The target is a ubiquitin-like domain-containing protein from Eubacteriales.

Target sequence: MILVDVYIPAVDQTYDFRLEESCCPDVITGEICEMAEQKEQMIPGKKEQLLLFDASTGRMLLRDRTLTENGVADGHLLIMV

Starting nanobody, numbered sequentially: QVQLVESGGGVVQTGDSLMLSCTVSGHTSSILVMGWFRQTPRKQREFVAAIFRPTGGTIYGNSVKGRFTVSRDNAKNMVYLRMNSLKPEDTAVYFCAVVLQFGEDLRLPEDYDYWGQGTQVTVSS

Structure prediction before any mutation:
Amino acid sequence: MILVDVYIPAVDQTYDFRLEESCCPDVITGEICEMAEQKEQMIPGKKEQLLLFDASTGRMLLRDRTLTENGVADGHLLIMV
Amino acid sequence: QVQLVESGGGVVQTGDSLMLSCTVSGHTSSILVMGWFRQTPRKQREFVAAIFRPTGGTIYGNSVKGRFTVSRDNAKNMVYLRMNSLKPEDTAVYFCAVVLQFGEDLRLPEDYDYWGQGTQVTVSS
């Protein structure tokens, strides 16, 4: 399990996640979109086009690799755009 | 359209401190990252430091970690680089740059959209 924070500039909100190291980025973007729909918030763009950038490593996450393969570690801050 | 102007460069001695400033103007609301690079005549631009405008998070190049600090003042649209414990190896032209759309890696100069003209820092032994 790793803990990450995800900041979404478009709505100025941060979500906390506890995830398995083997998860892929699409788990995070999918869950954020589901939570936003429950709150009737609009996140700009299509769900499948959302990207995650790791502010701790300075690198974009590759969607076909796990979080740990992307270098994501406990306490990292991700930015969804 | 964003314009960047660096200032604060000069000649200092080994072990000294120096602070660089970068004034950012234009359409600044879209800026995601404000960064510093440096260049010597024989090398490509080297990543020094960056700060995320919305969160204040920072990333440092390995050669400057622990000695340099990047900071910002969003009200003044400025980014700063405080350089401590300067060495002759830190002699370079220092550039301010900004990211409006994320690329693959913040350390790559090609991922930055706008650049300043640079300011010379010379560290004497």

All structures and outcomes here are computed, not measured, and real binding may differ.

Problem: In the binder's CDR3, F102 rests on target F53, I79 and V81, while L106 meets target F53 and forms a backbone hydrogen bond with target G58. Characterise the binding outcome of F102Y with L106F.

Solution: Greatly impaired predicted binding, with no reliable pose. A hydroxyl on a greasy patch or extra bulk at 106 could be responsible.

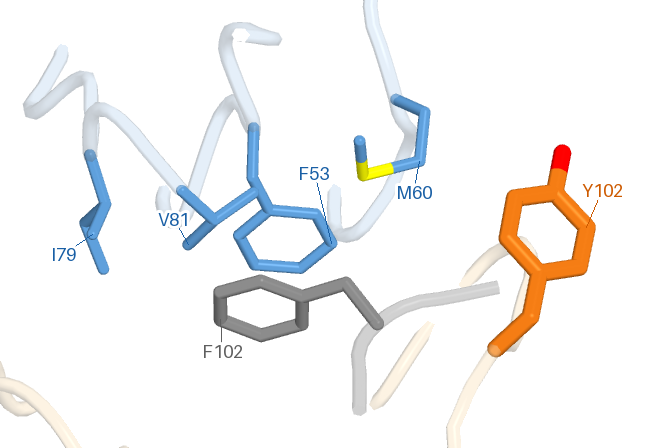
F102Y by target F53, M60, I79 and V81, with the old side chain gray, the new orange and target residues blue. Throughout, dashed lines are the polar contacts of just the one model drawn; the text counts only contacts that most of the models share.

Problem: Binder T55, in CDR2, lies against target L77. Does T55G, again with F102Y, make the nanobody bind better?

Solution: No, it is predicted to bind far worse, without a dependable pose. The shared tyrosine is suspect, though glycine also removes a packing side chain.

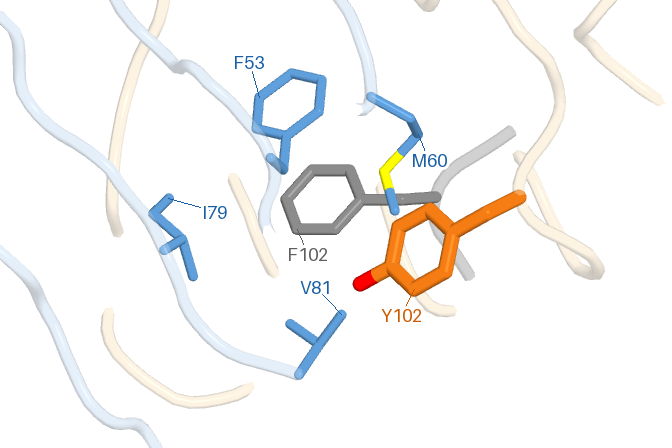
F102Y beside target F53, M60, I79 and V81.

Problem: Binder S29, in CDR1, makes no lasting contact, and I59, in CDR2, grazes the target's A55–G58 stretch. Could you assess whether S29L with I59L gives a better or worse binder?

Solution: A better binder, by prediction, and now the current lead. L59 settles against target T57 while L29 stays uninvolved, suggesting, without proving, that leucine's shape at 59 helps.

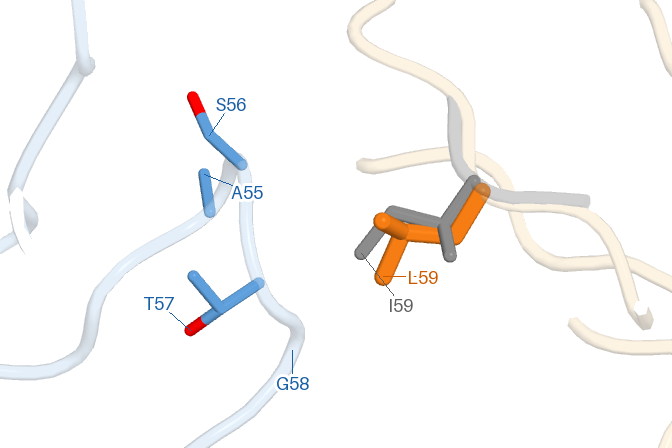
I59L beside target A55, S56, T57 and G58.

Problem: Binder L59 leans on target T57, and L106 on target F53 and G58. How does L59F with L106I look for binding?

Solution: Poor; modelled binding deteriorates. F59 spreads across target A55–G58 and I106 retains leucine's contacts, so the contacts don't explain the loss.

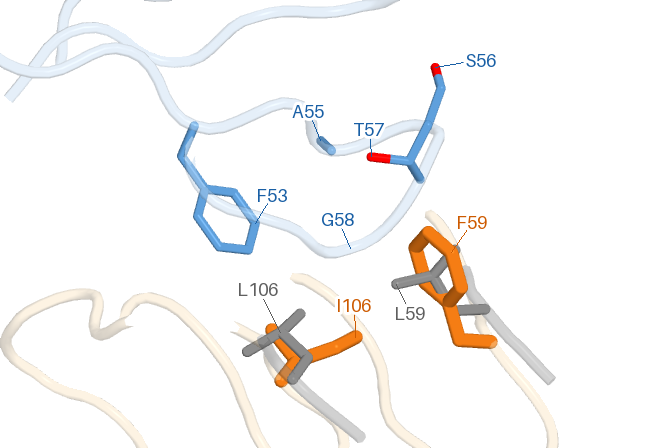
L59F and L106I with target F53, A55, S56, T57 and G58.

Problem: In CDR3, binder G103 skims target F53 and M60, and R107 hydrogen-bonds to the target's T57 backbone, near the like-charged target R59. Would ordering G103K with R107Q give a better binder?

Solution: No, a worse one is expected. K103 only brushes target M60 and Q107 loses steady contact. Arginine's hydrogen bond may outweigh its charge repulsion.

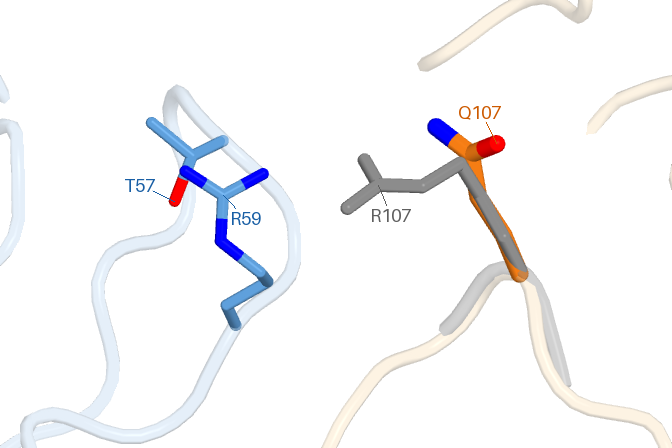
R107Q near target T57 and R59.

Problem: Binder G57, in CDR2, has no stable contact, and F102 covers target F53, I79 and V81. Characterise the outcome of G57Q with F102L.

Solution: Improved predicted binding, making this the current lead. Q57 reaches target A55 and L77; L102 keeps target F53 and I79 but releases V81. Binder L32 also gains target P9, and binder T55 gains target Y7. Either edit might let the loops seat more snugly.

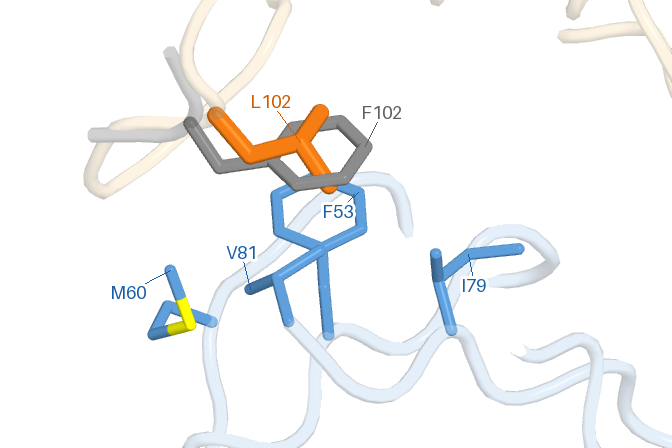
F102L among target F53, M60, I79 and V81.

Problem: Binder D105 sits against target R59, and L106 against target F53 and G58. Does D105E with L106D strengthen binding?

Solution: No, predicted binding falls sharply and no convincing pose emerges. Glutamate preserves the charge, so the likelier cause is aspartate facing the target's nonpolar F53 ring.

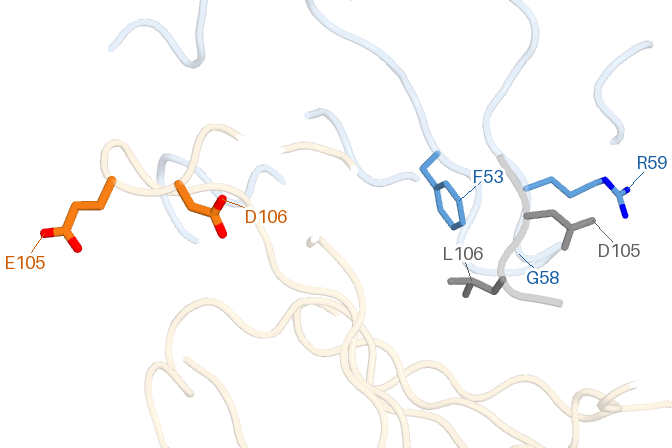
L106D and D105E, overlaid on the earlier pose, with target F53, G58 and R59.

Problem: Binder F52, in CDR2, contacts target F53, A55 and I79, while G103 skims target F53 and M60. Would you judge F52G with G103Y better or worse?

Solution: Much worse, as modelled, with no trustworthy pose. Removing the ring probably hollows out the hydrophobic contact, and tyrosine may add crowding.

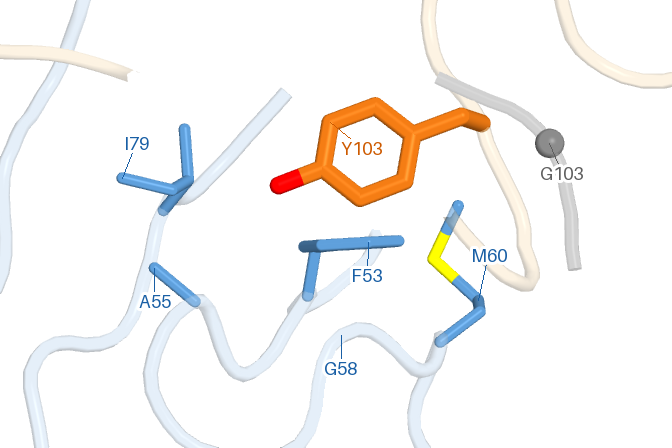
G103Y, overlaid on the earlier pose, with target F53, A55, G58, M60 and I79.

Problem: Binder L32, in CDR1, rests on target P9, and Q57 on target A55 and L77. How does L32R with Q57H look?

Solution: Unfavorable; computed binding declines. H57 keeps both partners, but R32 merely grazes target P9 and V81, nonpolar residues that presumably suit a charge poorly.

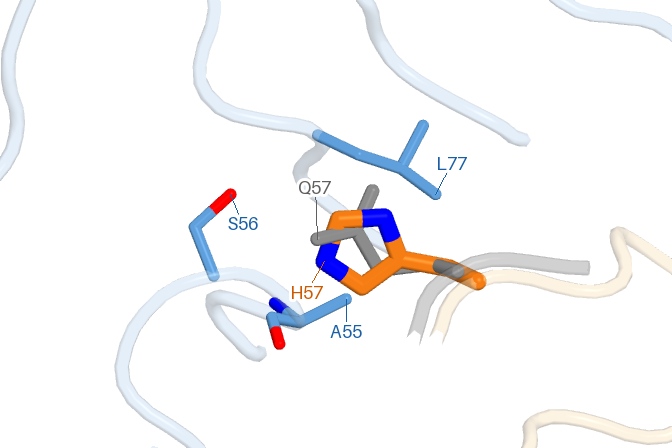
Q57H beside target A55, S56 and L77.

Problem: Binder T55 touches target Y7 and L77, and G103 lightly meets target F53 and M60. Would ordering T55V with G103Q improve on the current lead?

Solution: Yes, a better binder is predicted, and it becomes the current lead. V55 keeps both partners, Q103 brushes target M60, and binder Q57 leaves target L77. Swapping threonine's hydroxyl for a methyl plausibly suits this greasy spot, though Q103 may contribute.

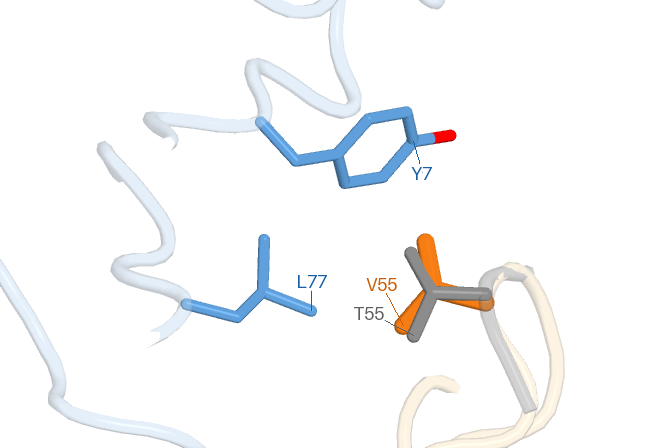
T55V against target Y7 and L77.

Problem: Binder V55 lies on target Y7 and L77, and Q103 brushes target M60. Characterise the outcome of V55I with Q103V.

Solution: Severely impaired predicted binding. I55 adds target I79, V103 grazes target F53 and M60, and binder Q57 regains target L77, but binder L32 loses target P9. Extra bulk at 55 or branching near the backbone at 103 may disturb the fit.

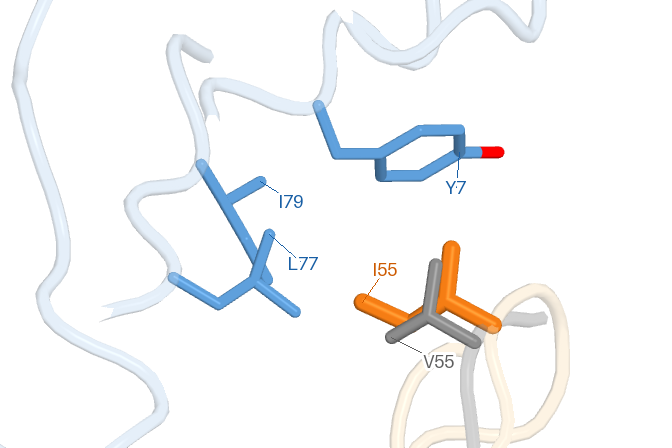
V55I with target Y7, L77 and I79.

Problem: Binder L32 contacts target P9, and L59 contacts target T57. Does L32I with L59R improve binding?

Solution: No, it is expected to bind far worse, and the pose becomes uncertain. The new arginine may be repelled by the target's own R59, although I32 could also fit badly.

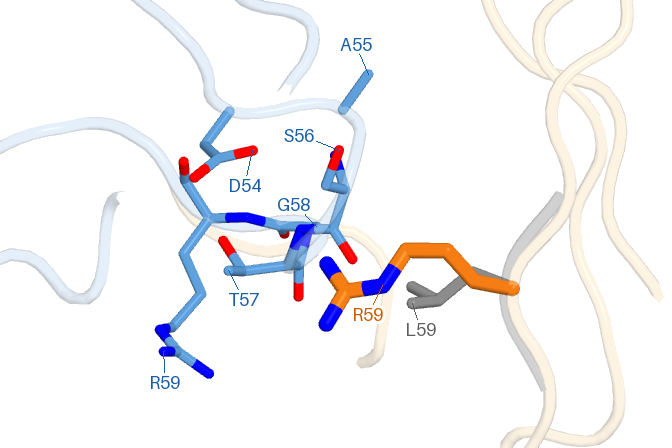
L59R, overlaid on the earlier pose, with target D54, A55, S56, T57, G58 and R59.

Problem: Binder L59 rests on target T57, and Q103 just reaches target M60. Could you assess L59F with Q103V?

Solution: A much worse binder, by prediction, in a shifted pose. F59 meets target F53, A55 and G58, and V103 meets target F53. Binder V55 and L102 gain target I79 and L51 respectively, while binder L32, F52 and P54 lose target P9, A55 and Y7. The new packing seems to displace the old.

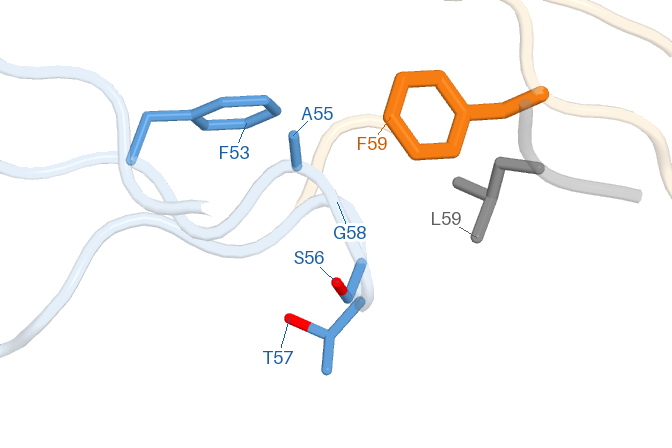
L59F with target F53, A55, S56, T57 and G58.

Problem: Binder F52 now touches target F53 and A55, and L102 touches target F53 and I79. How does F52L with L102F look?

Solution: Poor; predicted binding weakens. F102 recovers target V81, but L52 keeps only target A55, and binder L32 loses target P9. The aromatic ring appears more useful at 52 than at 102.

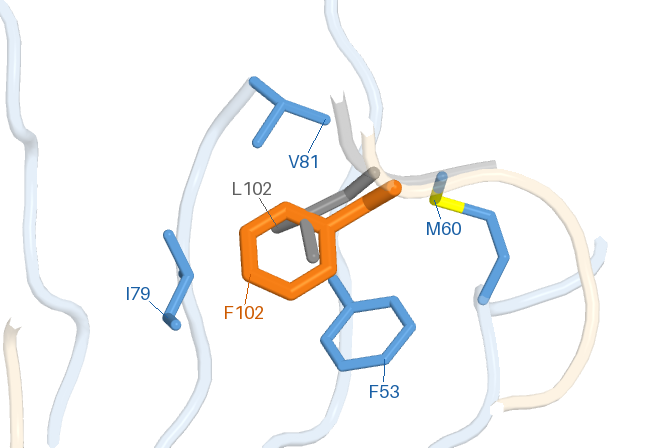
L102F among target F53, M60, I79 and V81.

Problem: Binder L102 and L106 share target F53, and also touch target I79 and G58 respectively. Would ordering L102I with L106G give a better binder?

Solution: No, a far worse one is predicted, lacking a credible pose. Glycine probably uncovers the target's ring and loosens CDR3; isoleucine may contribute too.

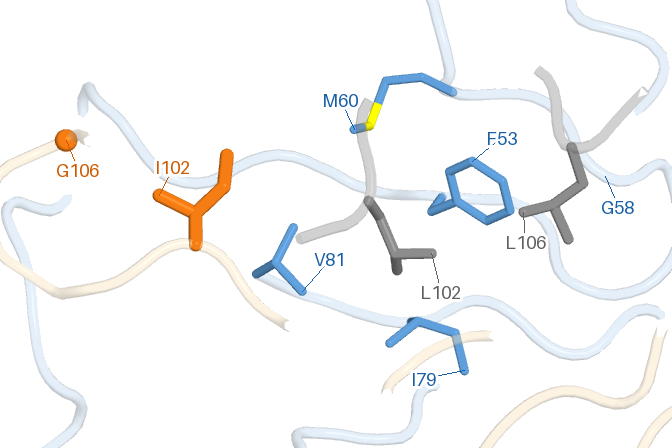
L102I and L106G, overlaid on the earlier pose, with target F53, G58, M60, I79 and V81.

Problem: Binder D105 adjoins target R59, and L106 adjoins target F53 and G58. Characterise the outcome of D105Y with L106Q.

Solution: Heavily impaired modelled binding, with no settled pose. Losing the acid beside an arginine and placing a polar amide against a hydrophobic ring could both hurt.

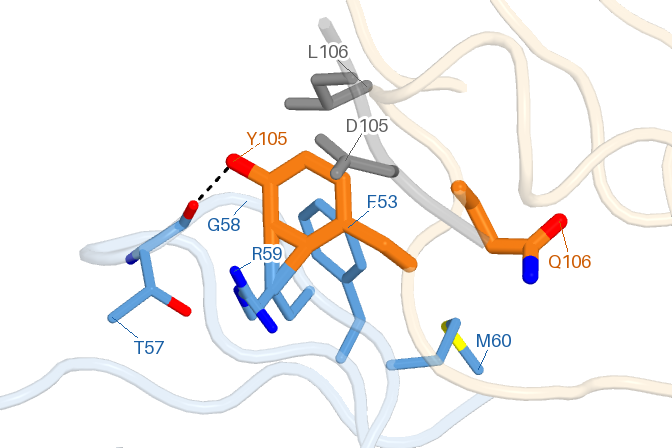
D105Y and L106Q with target F53, T57, G58, R59 and M60.

Problem: Binder L102 lies on target F53 and I79, and L106 on target F53 and G58. Does L102I with L106V make binding stronger?

Solution: No, predicted binding drops steeply. V106 preserves its contacts, including the backbone hydrogen bond, but I102 loses target I79. Binder V55 leaves target Y7 and L77, with binder Q57 picking up the latter. Branching near the backbone may reshape CDR3 enough to unseat CDR2.

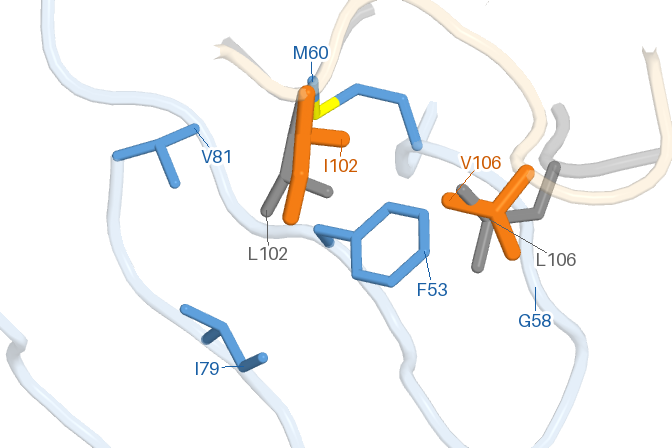
L102I and L106V with target F53, G58, M60, I79 and V81.

The best design comes from round 10 and carries S29L, T55V, G57Q, I59L, F102L and G103Q. It is predicted to bind far better than the start, with a confidently modelled interface.

Final sequence: QVQLVESGGGVVQTGDSLMLSCTVSGHTLSILVMGWFRQTPRKQREFVAAIFRPVGQTLYGNSVKGRFTVSRDNAKNMVYLRMNSLKPEDTAVYFCAVVLQLQEDLRLPEDYDYWGQGTQVTVSS

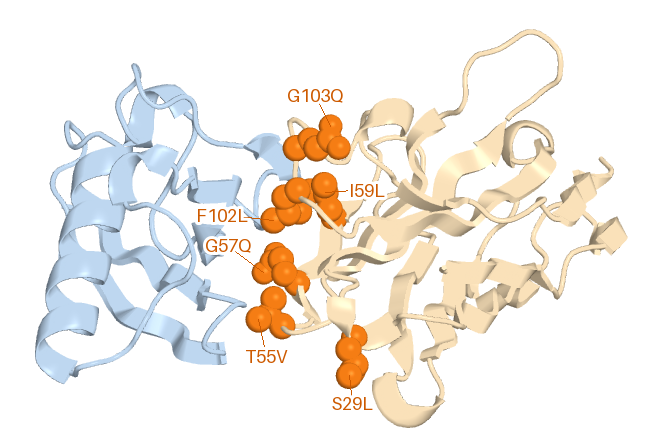
The final complex, target pale blue and binder pale orange, with side chains changed from the start as orange spheres.

The predictions favor closely fitted hydrophobic cover for the target's strands: binder F52, L102 and L106 around target F53, with L102 also on target I79, binder P54 and V55 on target Y7, and V55 on target L77. At the target's loops, they favor binder L32 on P9, binder Q57 on A55 and binder L59 on T57. The polar links to keep are backbone hydrogen bonds from binder E104 and L106 to target M60 and G58, and binder R107's bond to the target T57 backbone, with acidic binder D105 beside target R59.

Since edits came in pairs, individual preferences remain inferences. In the binder, the predictions discourage glycine at 52, 55 or 106, arginine at 32 or 59, phenylalanine at 59, tyrosine or isoleucine at 102, valine at 103, and every replacement tried for L106. Even a swap between leucine and isoleucine deserves caution, and added contacts alone do not signal better predicted binding.